Engineer: The target is large ribosomal subunit protein uL11A.

Target sequence: MPPKFDPNEVKTIFMRAVGGEVAGGSTLAPKIGPLGLSPKKVGEDIAKATKDWKGLRVTVKLTIQNRQAAVSVVPSASALVIKALKEPARDRKKDKNVAHSGNVSLDEIIEVARTMRFKSLAKELSGTVKEILGTAFSVGCTVDGKNPHDVQKEIDNGEIEIPQE

Starting minibinder: SRRYRLEILERFIRRFREYGGRFRGGEEYLRLLAEMFLLDEDATVDEIFEFAYDEAEDDGNEDMMRLLEEFMREVRRERRRR

Predicted complex (target, then binder):
């Protein structure tokens, strides 16, 4: 006997998606079909919700209640840094050690930090900027032509001043 | 079980913090894991860590990839011993 739906029950599902692409029904159907949702409709909703992330693999949060799905993008610092690099999308599954070789301006890093403030544990924007610089280092890009760790040191030394907000 | 899932999450959090802050941009992976463990009840432990690994791979974050692999190898080894 299948379980009865509780209209007040909220179900949450996380998925990886490529921004702007309609997710295939075979990927979605096992996860949402039992919940009474159309894989085709949800796949189209995901594509619409991720249009600003075209070509980037992002995490999508599906919030399901009363046989309806709300789609949201779970922001990540890494995706925002890669987007600022303006590199073409790559098939990361085939080349898992690809390092990004581009450069991002410090001003772009600051804007990423402002966007990610809500998830930051830092007390000040400068702390969040240093977090994003750590992400840039892990991604493998330079910031203002420098190693991101060197930029972190310049902030710590007062050589670079970050707005308080 | 939910209790088992929370124990695994707590163990990973300790392991992540023991890495000495090398993952300055890595707090977002920790938040992703915590949200999945708490909210995505149908996802298995393996699925959740594979999800985080895929994100680290897309970011080119070799240190996070290594941490996730090492931790999950340990977890899987423990399951086989029972």
């Amino acid at each position: 006997m299948p379980p009865k739906f509780d209209p007040n029950e909220v179900k949450t599902i996380f998925m990886r998606a490529v921004g702007g692409e309609v997710a295939g029904g075979s990927t979605l159907a096992p996860k949402i079909g039992p919940l009474g949702l159309s894989p085709k409709k949800v796949g189209e909703d995901i594509a619409k919700a991720t249009k600003d992330w075209k070509g980037l693999r992002v995490t999508v949060k599906l919030t399901i209640q009363n046989r309806q799905a709300a789609v949201s993008v779970v922001p990540s610092a890494s995706a925002l840094v890669i987007k600022a690099l303006k590199e073409p999308a790559r098939d990361r599954k085939k080349d898992k050690n690809v390092a990004h070789s581009g450069n991002v301006s410090l001003d772009e890093i600051i804007e990423v930090a402002r966007t990610m403030r809500f998830k930051s544990l830092a007390k000040e924007l400068s702390g969040t900027v240093k977090e994003i610089l750590g992400t840039a280092f892990s991604v493998g890009c330079t910031v203002d032509g420098k190693n991101p760790h060197d930029v972190q040191k310049e902030i710590d030394n007062g050589e670079i001043e970050i707005p308080q907000e | 079980s939910r209790r088992y899932r929370l124990e695994i999450l707590e163990r990973f959090i300790r392991r992540f913090r023991e890495y000495g802050g090398r993952f300055r941009g890595g707090e977002e992976y920790l938040r992703l894991l915590a949200e999945m463990f708490l909210l995505d009840e149908d996802a298995t432990v393996d699925e959740i860590f594979e999800f985080a690994y895929d994100e680290a791979e897309d970011d080119g974050n070799e240190d996070m990839m290594r941490l996730l692999e090492e931790f999950m190898r340990e977890v899987r080894r423990e399951r086989r011993r029972r």

Analyst: All structures and effects on binding are predictions, drawn from scoring modelled interfaces rather than from measurement.

Engineer: What happens with E35T and M36V in the binder's second helix, plus F51Y in its third?

Analyst: The variant is inferior by the score, so the starting design stays. All three original side chains rest against target F14, and the variant has no reliable pose. Shortening two and adding a hydroxyl to the third may disturb that cluster, but their effects cannot be separated.

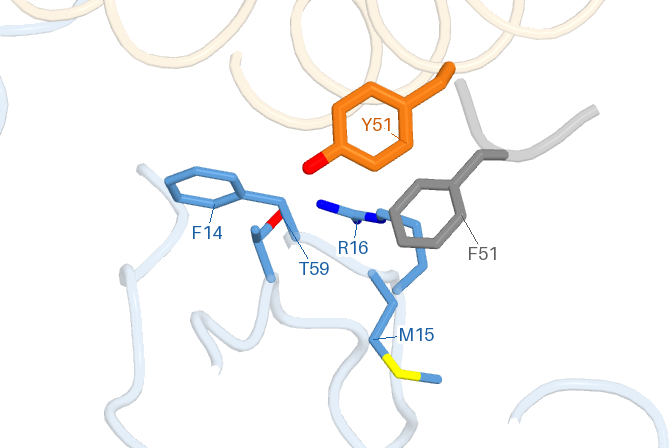
F51Y near target F14, M15, R16 and T59, with the old side chain gray, the new one orange and target residues blue. Throughout, dashed lines are the polar contacts of just the one model drawn; the description keeps to bonds found in a majority of the models.

Engineer: And F51I alone?

Analyst: It is far superior by the score and becomes the best design so far. Phenylalanine touches target F14, M15, R16 and T59, while isoleucine keeps F14 and R16. Binder E47 gains a salt bridge to target K31, and binder D40 and D54 gain packing, though binder E28 loses some. The smaller hydrophobic side chain may let its neighbors settle closer.

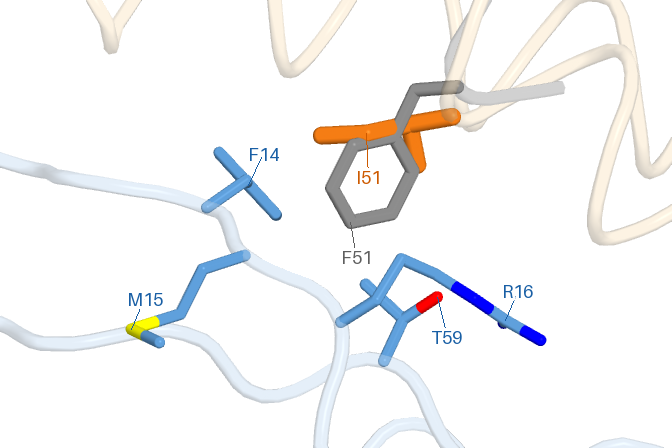
F51I beside target F14, M15, R16 and T59.

Engineer: What about R31H, in the second helix?

Analyst: By the score it is far inferior, and R31 stays. Arginine hydrogen-bonds to the backbone of target K119 and lies against L121. With histidine, the binder adopts a different pose, and this residue meets target S78. Arginine's reach probably helps position the helix.

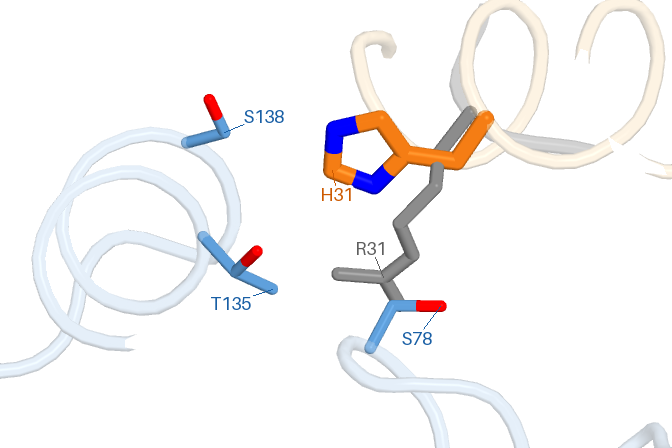
R31H with target S78, T135 and S138, the old binder laid onto the new pose.

Engineer: How do F16L, G25N and E27D fare together?

Analyst: They are superior by the score, and all carry forward. Binder position 16, in the first helix, has no stable target contact either way. In the following loop, N25 adds a hydrogen bond to target T135, and neighboring R24 gains bonds to target T135 and S138. Shortening position 27 removes its packing on target L121, and binder D59 loses its bond to target S78. The new loop bonds may outweigh the losses, though no single substitution can take the credit.

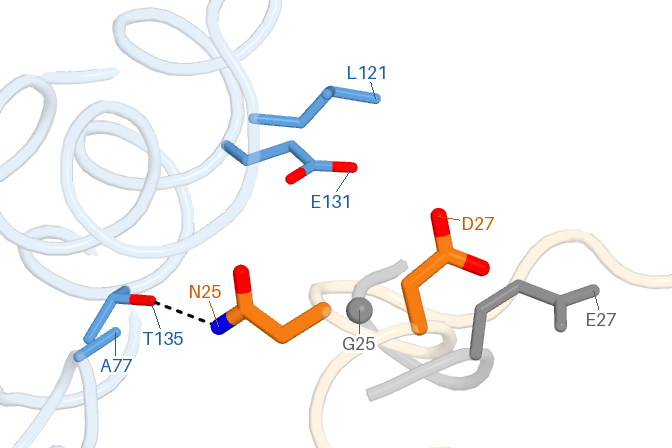
G25N and E27D near target A77, L121, E131 and T135.

Engineer: What does D42L do, in the loop after the second helix?

Analyst: It is about level by the score and is not adopted. A salt bridge to target K11 gives way to hydrophobic contact with target I13, apparently an even exchange.

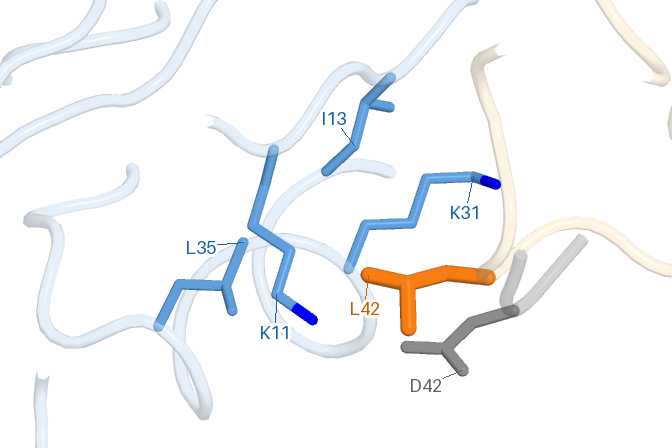
D42L with target K11, I13, K31 and L35.

Engineer: And L39I, at the end of the second helix?

Analyst: That is inferior by the score, so leucine stays. Both side chains touch target T12. Elsewhere, binder D27 gains contact with target L121 but approaches the like-charged target E131. The contacts give no clear explanation.

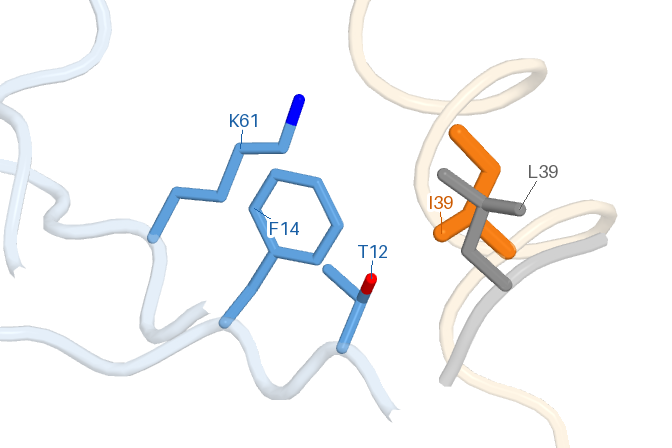
L39I beside target T12, F14 and K61.

Engineer: The next step pairs E47A and E55G in the third helix.

Analyst: The pair is far inferior by the score and is dropped. Alanine loses the salt bridge to target K31. Glycine hardly grazes target R16, whereas E55 packs and pairs charges with it and hydrogen-bonds to target T59. The pose shifts, and binder R24 loses its hydrogen bonds. Lost acidic anchors and glycine's weak helix preference could both contribute.

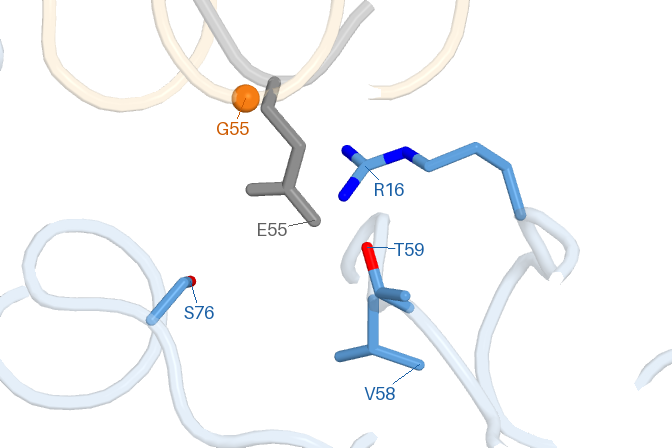
E55G near target R16, V58, T59 and S76.

Engineer: What about L39E with G60R?

Analyst: This combination is superior by the score and is now the best design so far. Glutamate keeps the contact with target T12 and adds a salt bridge to target K61. R60, in the loop after the third helix, only brushes target N97 to A99, S138 and V139; glycine just grazes S138. Binder D27 gains packing and a backbone hydrogen bond at target L121, while nearing target E131. The new charge pair is a plausible contributor, but it is not tested alone.

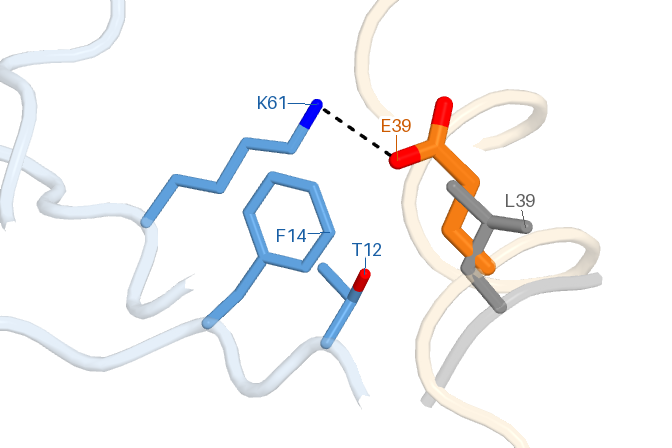
L39E beside target T12, F14 and K61.

Engineer: How does the loop substitution D40V fare?

Analyst: It is far inferior by the score, so D40 remains. Aspartate lies along target T12, I13 and F14 and hydrogen-bonds to the F14 backbone. Valine keeps only the packing on F14, and binder E41 ends up near the like-charged target E9. This strand seems to need a polar partner for its backbone.

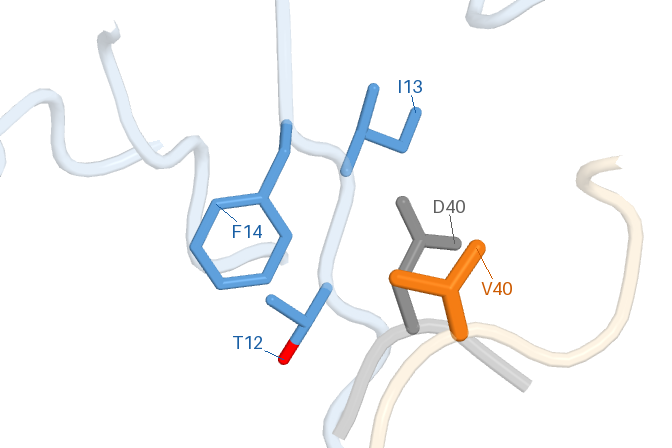
D40V against target T12, I13 and F14.

Engineer: And R31F together with D40M?

Analyst: The score rates them inferior, and neither is kept. Phenylalanine touches target K119 and L121 but lacks the backbone bond that arginine now makes to target F118. Methionine covers target I13 and F14 without aspartate's backbone bond. Hydrophobic packing apparently does not make up for the two lost bonds.

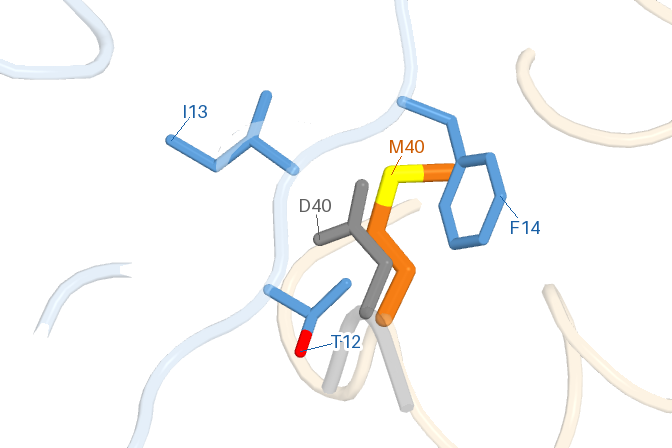
D40M against target T12, I13 and F14.

Engineer: What of E28Y in the second helix, with D54E and D59Y in the third?

Analyst: The trio is far inferior by the score and is discarded. Y28 meets target S76, giving up glutamate's backbone bond to target A77 and contact with M116. E54 forms salt bridges to target R16 and R57, where aspartate pairs only with R16. Y59 keeps target S78 and adds I82. Meanwhile, binder R31 loses its backbone bond and binder E57 its salt bridge to target R57. The bulky rings may be unsettling nearby polar contacts.

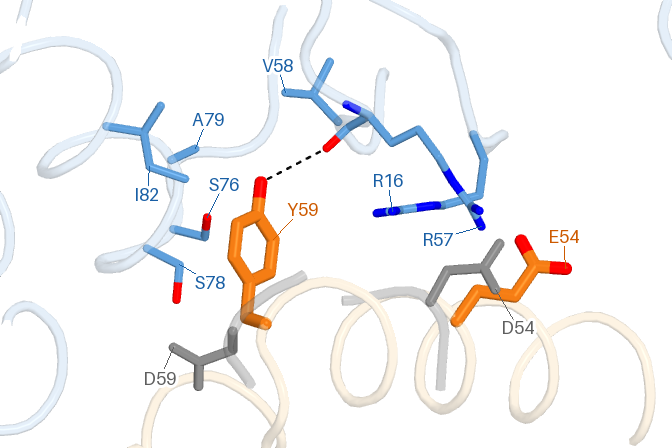
D59Y and D54E near target R16, R57, S78 and I82.

Engineer: Suppose D54E comes with D27R and E28S.

Analyst: That set is inferior by the score and is left behind. E54 again reaches both target arginines. R27 removes the like-charge pairing with target E131 and still touches S120, but loses the packing and backbone bond at L121. S28 loses the bond to target A77 and scarcely reaches M116. The lost bonds may matter more than the improved charge matching.

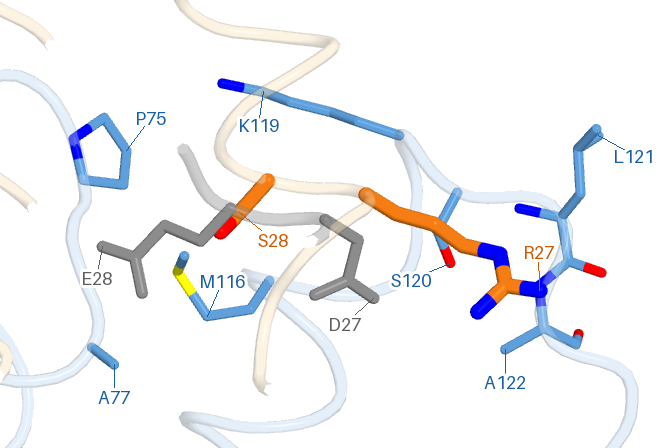
D27R and E28S near target A77, M116, S120 and L121.

Engineer: What about E47A, E55R and D58S, all in the third helix?

Analyst: By the score they are far inferior, and the best design so far stands. No dependable pose emerges. The original acids form salt bridges with target K31, R16 and R57. Removing all three and placing an arginine opposite R16 probably spoils the charge match.

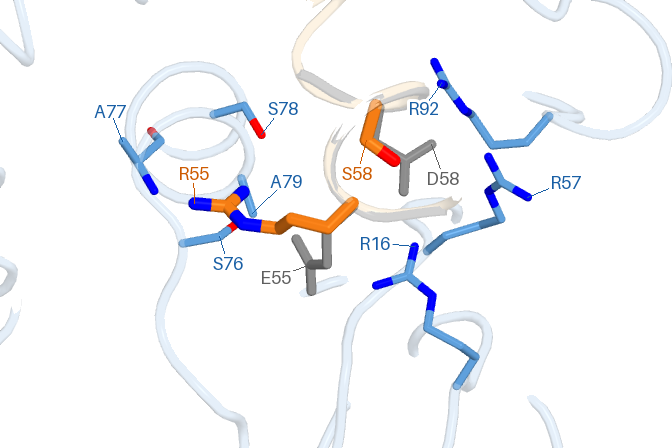
D58S and E55R near target R16, R57 and S78, the variant laid onto the earlier design's pose.

Engineer: And E35I combined with D40M?

Analyst: This is inferior by the score and is not carried forward. I35 keeps target F14 and adds F118, but forfeits the salt bridge to target K61. M40 again lacks the bond to the target F14 backbone. Binder E28 gains a salt bridge to target K119, while binder D54 loses one and R31 loses its backbone bond. The polar losses seem to outweigh the gains.

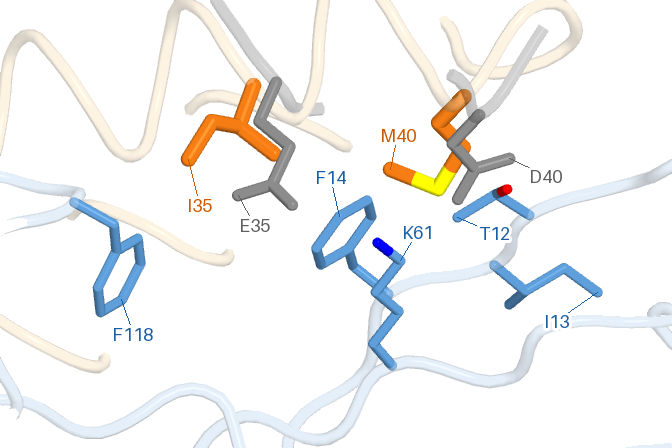
D40M and E35I near target I13, F14, K61 and F118.

Engineer: How do E28W and R60W do?

Analyst: They come out inferior by the score, so both are dropped. W28 swaps the backbone bond to target A77 for one to P75 and lies against S76, M116 and K119. W60 packs against target S138 and V139, which arginine only skims. Packing increases, so the contacts do not explain the decline.

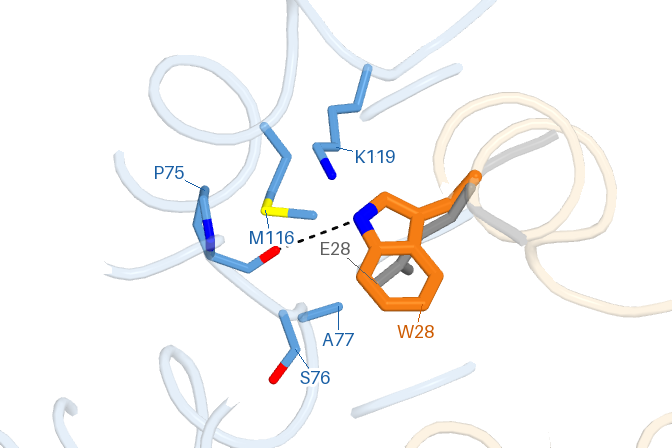
E28W beside target P75, S76, A77, M116 and K119.

Engineer: And A43F, in the loop before the third helix?

Analyst: It is far inferior by the score, and alanine stays. Alanine has no lasting target contact, while phenylalanine reaches target I13, F14 and K31. However, binder D40 loses contact with target I13, and binder D54 loses its salt bridge to target R16. The ring may crowd existing contacts out of place.

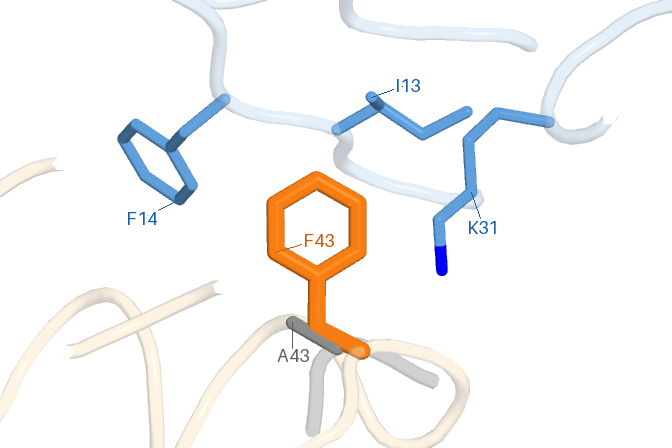
A43F against target I13, F14 and K31.

Engineer: Which design is best overall, and what does this target want?

Analyst: The best carries F16L, G25N, E27D, L39E, F51I and G60R. It is far superior to the start by the score, with a confidently predicted interface.

Final sequence: SRRYRLEILERFIRRLREYGGRFRNGDEYLRLLAEMFLEDEDATVDEIFEIAYDEAEDDRNEDMMRLLEEFMREVRRERRRR

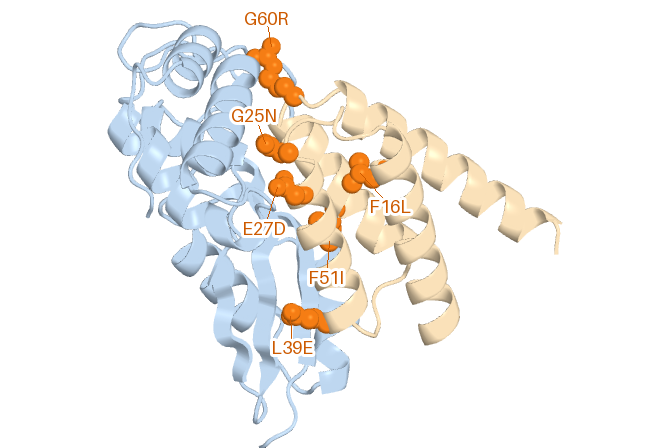
The final complex, with the target pale blue, the binder pale orange and side chains that differ from the start as orange spheres.

Analyst: The predictions favor compact hydrophobic packing on target F14, from binder I51 and M36, surrounded by acids. Binder E35 and E39 meet target K61, E47 meets target K31, and D54, E55, E57 and D58 serve target R16 and R57. Binder position 42 tolerates aspartate or leucine.

They also favor polar side chains at the target's backbone: binder D40 at F14, R31 at F118, E28 at A77 and D27 at L121. Binder R24 and N25 add hydrogen bonds around target T135. The support is clearest for I51, D40 and R31, each tested by a single substitution.

The predictions argue against stripping acids from the third helix, trading backbone hydrogen bonds for hydrophobic contact, or placing a bulky ring at binder position 43. Variants with aromatics at binder position 28 also fare worse, though always alongside other substitutions.